Scientist: The target is phosphoribosyl-ATP pyrophosphatase: MELSNVLYEVSKVIEDRKVNPKEGSYTNYLFDKGIDKILKKVGEEATETVIASKNDDNKEVIYEMSDLMYHLSVLLSIKGLSWDDVFEELARRELKESNLKKFNTKGEI

The starting binder is a nanobody: DVQLQASGGGSVQAGGSLRLSCVASQNISIFSGMGWYRQVPGSQRERVALIAIGGIYYAGSVEGRFTISRDNAKNSIYLQMNNLKPEDSAVYYCRATLFRAYWGQGTQVTVSS

Structure prediction before any mutation:
């Protein structure tokens, strides 16, 4: 499996759990709890990533960032979106940012 | 693989109505989202309407005028477009979301002033 496809493979499992629920599945637990729980987890994992970044242990940074990306994948699913939407937006910004690199401000979008 | 067939485009005078249809090759209940996007040449595709588990989204420019709906028995979604304006002219695309986005062929909508 190419590493560039990992988020899509994670998303495949998330989508599969919706049509093929599995007892004990954390993904199914998140869908059962609904969007507010998913949003809370995204906020928590983002905070844990910030905290881990102040540590000297890159394994903790990678662990917390991976948890964040998983929960973001669940959020995309419940919103009817995919990583395609995110990557297309980032690609759009990359072209624009290369033209505005000298003046990096909050309005550079 | 996922195949989507969009239809219902055409030409209409401003203030008129059109109904777009999109038929999926698979049971549409498997998709996390289905919806309509539109594109004017030279611009990015704009999300117009989307049905997802988390709710229904409409672009601000079409809210109150467009209505998205689904019919699971016909594996179809629809976009009812009322009070059409010249700025609604675009190619309209049906989209289904699973782990990636899947797109149908576009259908042209042209609104004359």
């Amino acid at each position: 499996m190419e590493l560039s496809n990992v988020l899509y493979e994670v998303s495949k499992v998330i989508e599969d759990r919706k049509v093929n629920p599995k007892e004990g599945s954390y993904t199914n637990y998140l869908f059962d709890k609904g969007i507010d729980k998913i949003l809370k987890k995204v906020g928590e994992e983002a905070t844990e990533t910030v905290i881990a970044s102040k540590n000297d242990d890159n394994k903790e940074v990678i662990y917390e960032m991976s948890d964040l990306m998983y929960h973001l994948s669940v959020l995309l699913s419940i919103k009817g979106l995919s990583w395609d939407d995110v990557f297309e937006e980032l690609a759009r910004r990359e072209l624009k940012e290369s033209n505005l690199k000298k003046f990096n401000t909050k309005g550079e979008i | 693989d996922v195949q989507l067939q969009a239809s219902g485009g055409g030409s209409v005078q401003a203030g008129g109505s059109l109904r777009l249809s999109c038929v999926a090759s698979q049971n549409i209940s498997i998709f996390s989202g289905m919806g309509w996007y539109r594109q004017v040449p030279g611009s990015q595709r704009e999300r117009v309407a989307l049905i997802a588990i988390g709710g229904i989204y409409y672009a601000g420019s079409v809210e109150g005028r467009f209505t998205i709906s689904r019919d699971n028995a016909k594996n179809s979604i629809y976009l009812q477009m009322n009070n059409l304006k010249p700025e609604d002219s675009a190619v309209y695309y049906c989209r289904a979301t699973l782990f990636r986005a899947y797109w149908g062929q576009g259908t042209q909508v042209t609104v004359s002033s």

Colleague: All structures and binding effects here, however plausible, are computed rather than measured.

Scientist: Numbering each chain sequentially, the first trial gives the binder I30V, L98F, R100S and A101I. What happens?

Colleague: The predicted effect is strongly negative, with no reliable pose. In the parent, CDR3's Arg100 lies against target Tyr8 and forms a salt bridge with target Asp84. Serine has neither the reach nor the charge for that, though any of the four mutations could contribute.

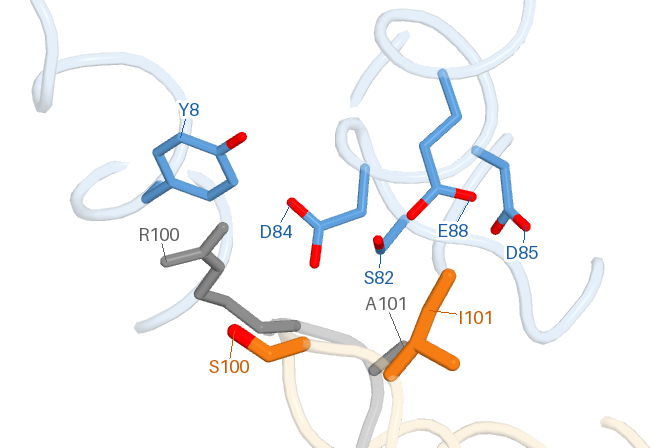
A101I and R100S near target Tyr8, Ser82, Asp84, Asp85 and Glu88, with old side chains gray, new ones orange and target residues blue. Here and below, any dashes link polar atoms that lie close in one sampled model; some don't hold up in repeat predictions, and the text doesn't count them.

Scientist: What about I53V, R95G and R100Q?

Colleague: They come out far behind in the prediction, again without a dependable pose. Glycine and glutamine cannot keep the arginines' salt bridges to target Asp85 and Asp84. Valine also shortens CDR2's Ile53, which rests on target Lys18 and Ile78. We keep the starting design.

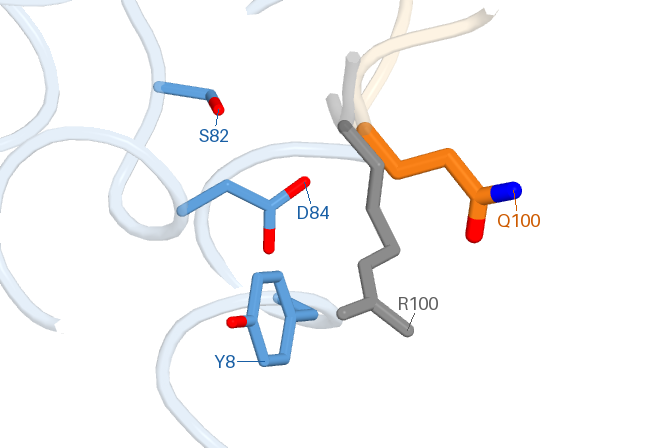
R100Q, laid onto the parent's pose, near target Tyr8, Ser82 and Asp84.

Scientist: Next are S29P, L98D, F99Y and A101T.

Colleague: This set is predicted to strengthen binding and becomes the parent. Ala101 had only a backbone hydrogen bond to target Asp84. Threonine keeps it, adds one to target Ser82, and bonds through its hydroxyl to Ser82 and Asp85. Tyr99 extends phenylalanine's packing on target Ser11 and Lys12 to Tyr8. Pro29 gains a backbone bond to target Lys18, while Asp98 gives up leucine's packing on target Glu15. The credit can't be divided.

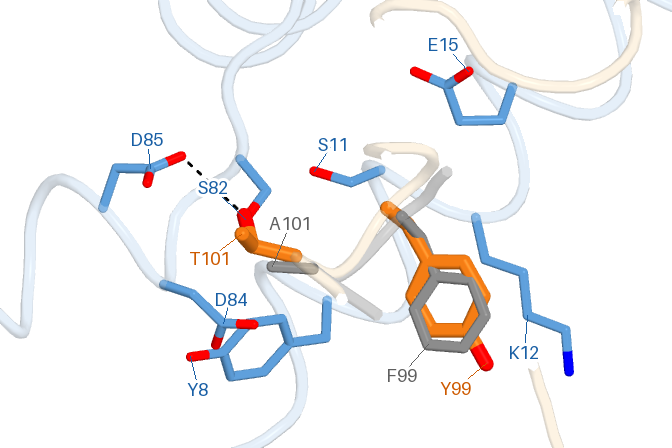
F99Y and A101T with target Tyr8, Ser11, Lys12, Glu15, Ser82, Asp84 and Asp85.

Scientist: And I30F with S32Y, in CDR1?

Colleague: The pair is predicted to be very harmful. Position 30 loses a backbone hydrogen bond to target Lys18, and position 32 loses its light contact with target Glu15, Lys18, Ser77 and Gly80. Neither ring finds a steady partner, so they may be too bulky here. Binder Phe31 settles against target Lys18 and Val19, apparently without compensating.

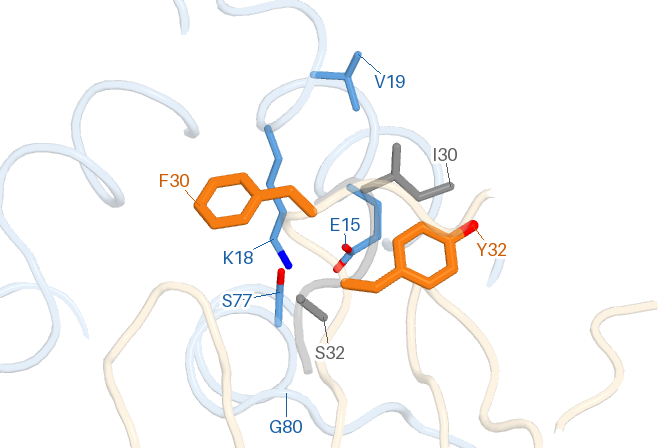
S32Y and I30F beside target Glu15, Lys18, Val19, Ser77 and Gly80.

Scientist: How do G54V and R95Y fare?

Colleague: They come out ahead in the prediction, and both carry forward. Val54 keeps glycine's backbone hydrogen bond to target Ile78 and adds nonpolar packing against Ile35, Ile78 and Lys79. Tyr95 replaces the salt bridge to target Asp85 with a hydrogen bond and packing, while still bonding to the backbone of target Gly80. Binder Ile53 also gains a backbone bond to target Ile78, and binder Ser32 bonds to target Lys18. A closer fit plausibly outweighs the lost charge pair.

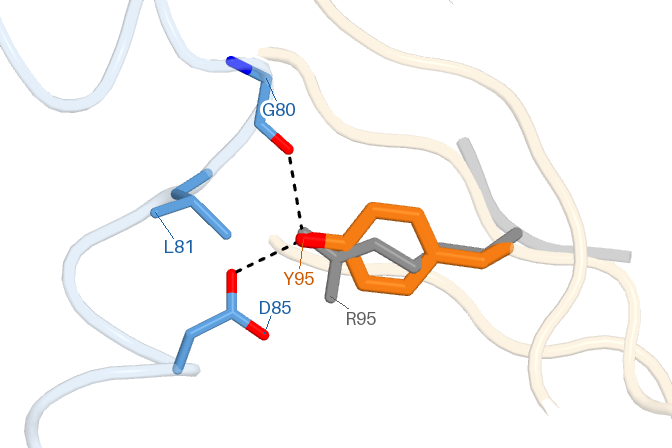
R95Y with target Gly80, Leu81 and Asp85.

Scientist: Suppose we then make V54Q and Y95R.

Colleague: That is predicted to weaken binding. Arg95 restores the salt bridge, but polar Gln54 only grazes the patch valine covered. The backbone bonds from binder positions 53 and 54 to target Ile78 disappear, as does binder Ala52's packing on target Lys79. The salt bridge seems not to make up for a looser CDR2.

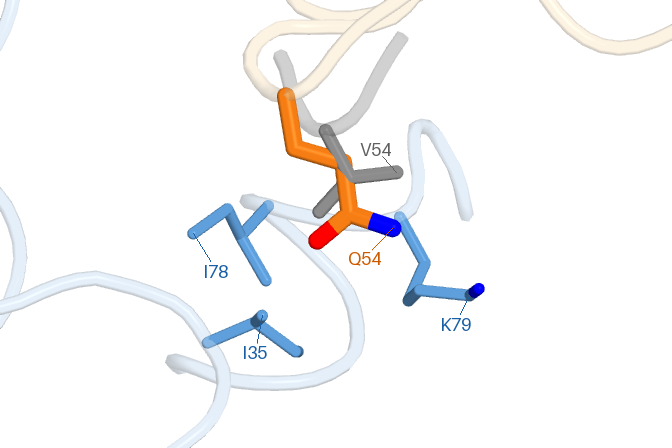
V54Q beside target Ile35, Ile78 and Lys79.

Scientist: What do I30L, V54L and T101S do?

Colleague: Their predicted effect is negative. Leu54 packs only on target Ile78, and CDR2 again loses its backbone bonds there, suggesting that being hydrophobic isn't enough. Ser101 keeps threonine's hydrogen bonds but, lacking the methyl group, no longer packs on target Asp85. Position 30 loses an already faint contact.

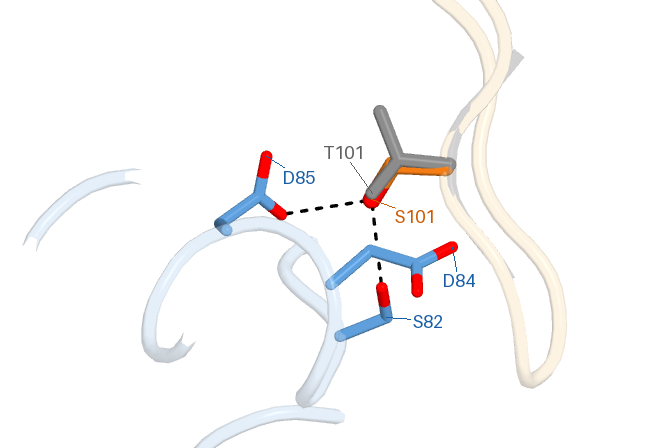
T101S with target Ser82, Asp84 and Asp85.

Scientist: Take P29K, F31G, S32F and I53F.

Colleague: The prediction puts them far behind. Binder positions 29, 31 and 32 all lose steady contact. Phenylalanine has no hydroxyl to maintain Ser32's hydrogen bonds to target Glu15, Lys18 and Ser77, and Gly31 lacks the parent's backbone bond to Lys18. Phe53 reaches the target's own Phe31 but drops the backbone bond to Ile78. The extra packing probably can't replace those polar links.

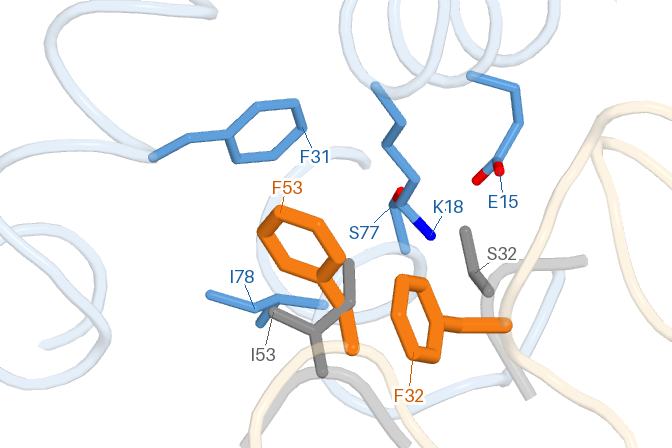
I53F and S32F among target Glu15, Lys18, Phe31, Ser77 and Ile78.

Scientist: How about the conservative pair I30V and V54I?

Colleague: Even these are predicted to weaken binding. Ile54 keeps the backbone bond to target Ile78 and the packing on Lys79, but no longer packs on Ile35 or Ile78. Position 30 is marginal before and after, so I suspect the site at 54 fits valine better than anything longer.

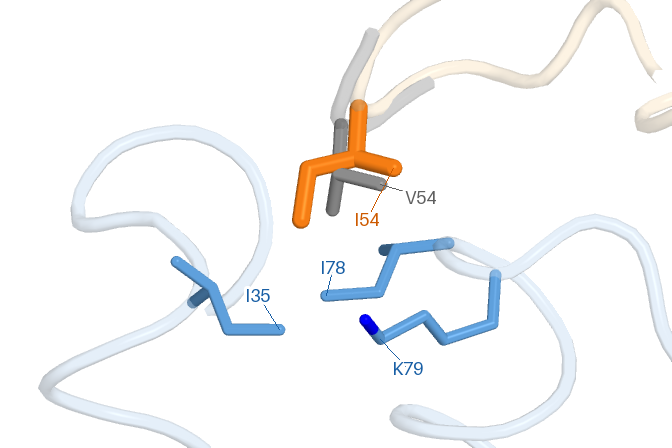
V54I with target Ile35, Ile78 and Lys79.

Scientist: And I30P, I53F, Y95M and T101I?

Colleague: The predicted effect is sharply negative, and no trustworthy pose emerges. Methionine and isoleucine remove the hydroxyls that Tyr95 and Thr101 offer target Asp85. That could leave its charge poorly satisfied, though the proline or phenylalanine may also be responsible.

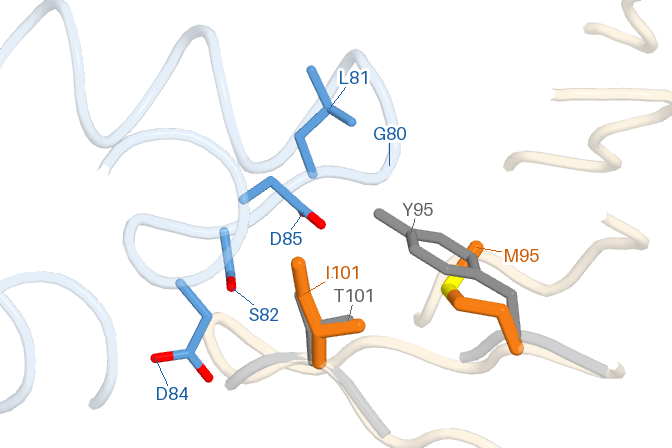
T101I and Y95M, laid onto the parent's pose, near target Gly80, Leu81, Ser82, Asp84 and Asp85.

Scientist: What follows from P29F, D98G and T101R?

Colleague: They are predicted to be harmful. Arg101 forms salt bridges with target Asp85 and Glu88, but abandons threonine's bonds to Ser82. Binder Tyr95 also loses its hydrogen bonds to target Gly80 and Asp85. Phe29 gains a backbone bond to target Lys18, and position 98 stays peripheral. Matching the target's charge may cost too much when it disrupts neighbouring hydrogen bonds.

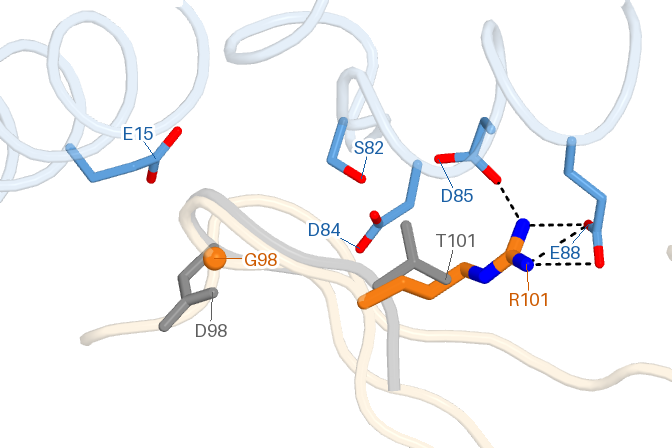
T101R and D98G with target Glu15, Ser82, Asp84, Asp85 and Glu88.

Scientist: Now V54R, Y95R, D98R and T101A.

Colleague: These are predicted to weaken binding greatly, leaving no credible pose. Position 54 puts a long, charged side chain where valine met a largely nonpolar patch, and position 101 loses its hydroxyl. Arg95 and Ala101 were both in the starting design, so the new arginines at 54 and 98 are the likelier causes of the lost pose.

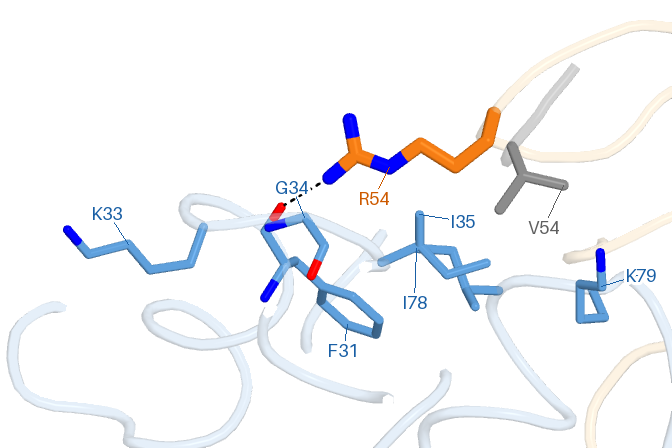
V54R near target Phe31, Lys33, Gly34, Ile35, Ile78 and Lys79.

Scientist: What of I53L and D98E?

Colleague: They come out far behind in the prediction. Leu53 keeps isoleucine's contacts and adds target Phe31, while Glu98 presses against target Glu15, which aspartate only brushed. Bringing like charges together may be costly. Binder Tyr95 also loses its hold on target Gly80 and Asp85, although framework Arg47 gains a salt bridge to Asp85. Which mutation causes that shift is unclear.

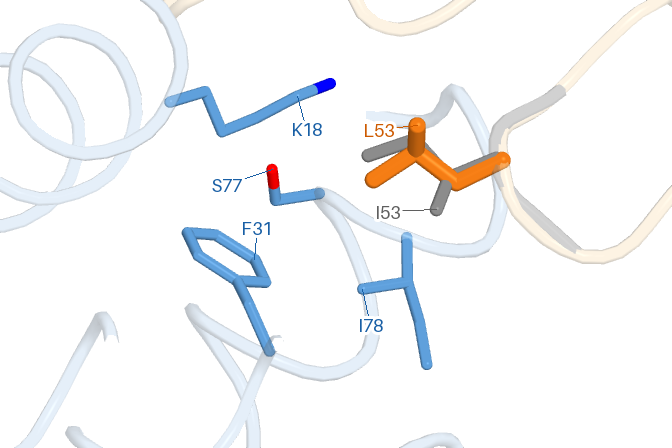
I53L with target Lys18, Phe31, Ser77 and Ile78.

Scientist: Consider V54I, Y95F, T97H and R100H.

Colleague: The set is predicted to be very harmful, with no pose to rely on. Phe95 lacks tyrosine's hydroxyl, and His100 is shorter than arginine and mostly uncharged, a poor partner for target Asp84. Thr97 hydrogen-bonds to target Gly80 and nestles against Gly80 and Leu81, where histidine may not fit. The losses can't be separated.

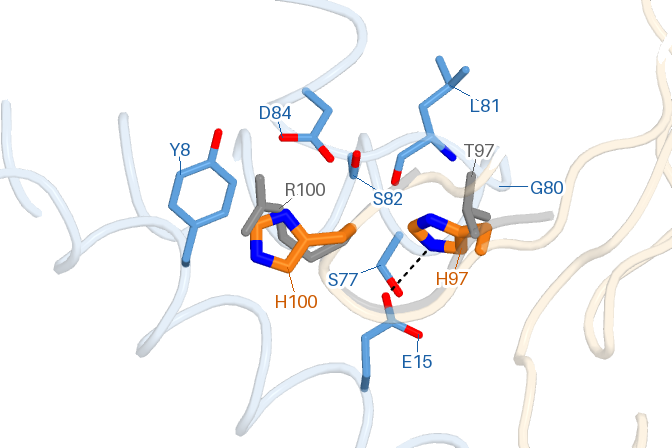
T97H and R100H near target Tyr8, Glu15, Ser77, Gly80, Leu81, Ser82 and Asp84.

Scientist: What happens with I30S, M34L and Y57N?

Colleague: The predicted effect is positive, making this the new parent. The contacts don't explain why. Ser30 only skims target Lys18, much as isoleucine skimmed Lys18 and Val19, and binder positions 34 and 57 have no steady target contact before or after. An effect on loop shape is possible, but speculative.

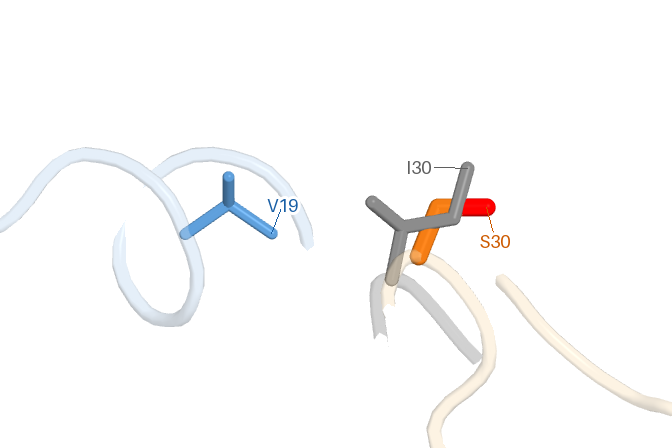
I30S near target Val19.

Scientist: And S30A with S32D?

Colleague: That comes out far behind in the prediction, without a convincing pose. Ser32 hydrogen-bonds to target Glu15 and Lys18. Aspartate might suit the lysine, but it would probably repel the glutamate and cannot normally donate a hydrogen bond to it. Position 30 had little contact to lose, though it may still contribute.

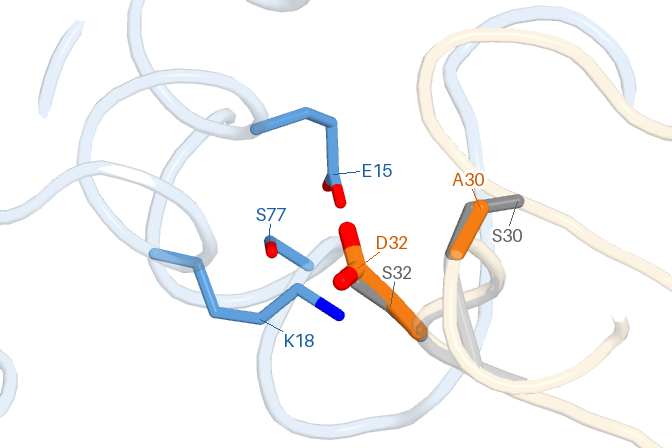
S32D and S30A, laid onto the parent's pose, near target Glu15, Lys18 and Ser77.

Scientist: Which design is best overall?

Colleague: The one carrying S29P, I30S, M34L, G54V, Y57N, R95Y, L98D, F99Y and A101T. It is predicted to bind far better than the start, with a confidently modelled interface: DVQLQASGGGSVQAGGSLRLSCVASQNIPSFSGLGWYRQVPGSQRERVALIAIVGINYAGSVEGRFTISRDNAKNSIYLQMNNLKPEDSAVYYCYATDYRTYWGQGTQVTVSS

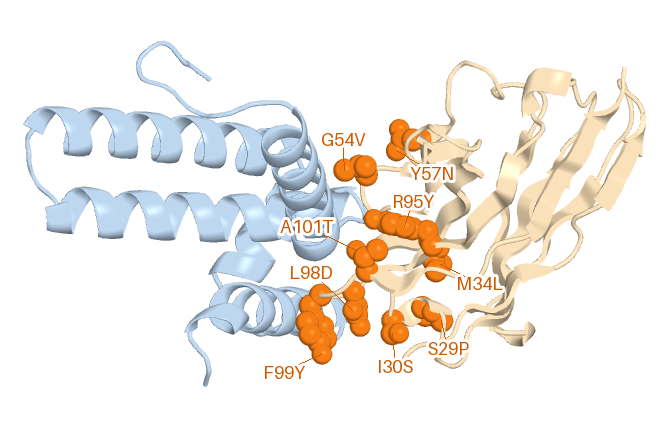
The whole final complex, with the target pale blue, the binder pale orange and side chains that differ from the start as orange spheres.

Scientist: So what does this target want from a binder?

Colleague: The predictions favor a close fit along target residues 78 to 85, although mutations always came in groups, so individual preferences are inferences. In CDR2, that means Ala52 against target Lys79, with branched, nonpolar Ile53 and compact Val54 packing on target Ile78 and bonding to its backbone.

In CDR3, they favor hydroxyl-bearing side chains: Tyr95 for target Gly80 and Asp85, Thr97 for Gly80, and Thr101 for Ser82 and Asp85. Aromatic Tyr99 covers target Tyr8, Ser11 and Lys12, and Arg100 supplies a long, positive partner for target Asp84. Elsewhere, small, polar Ser32 links target Glu15 and Lys18, and framework Gln44 meets target Arg92.

They disfavor rings or a negative charge at binder position 32, anything larger than valine at 54, glutamate at 98 beside target Glu15, replacing Ile53 or Arg100, and new salt bridges that come at the expense of the hydrogen bonds around target Gly80, Ser82 and Asp85.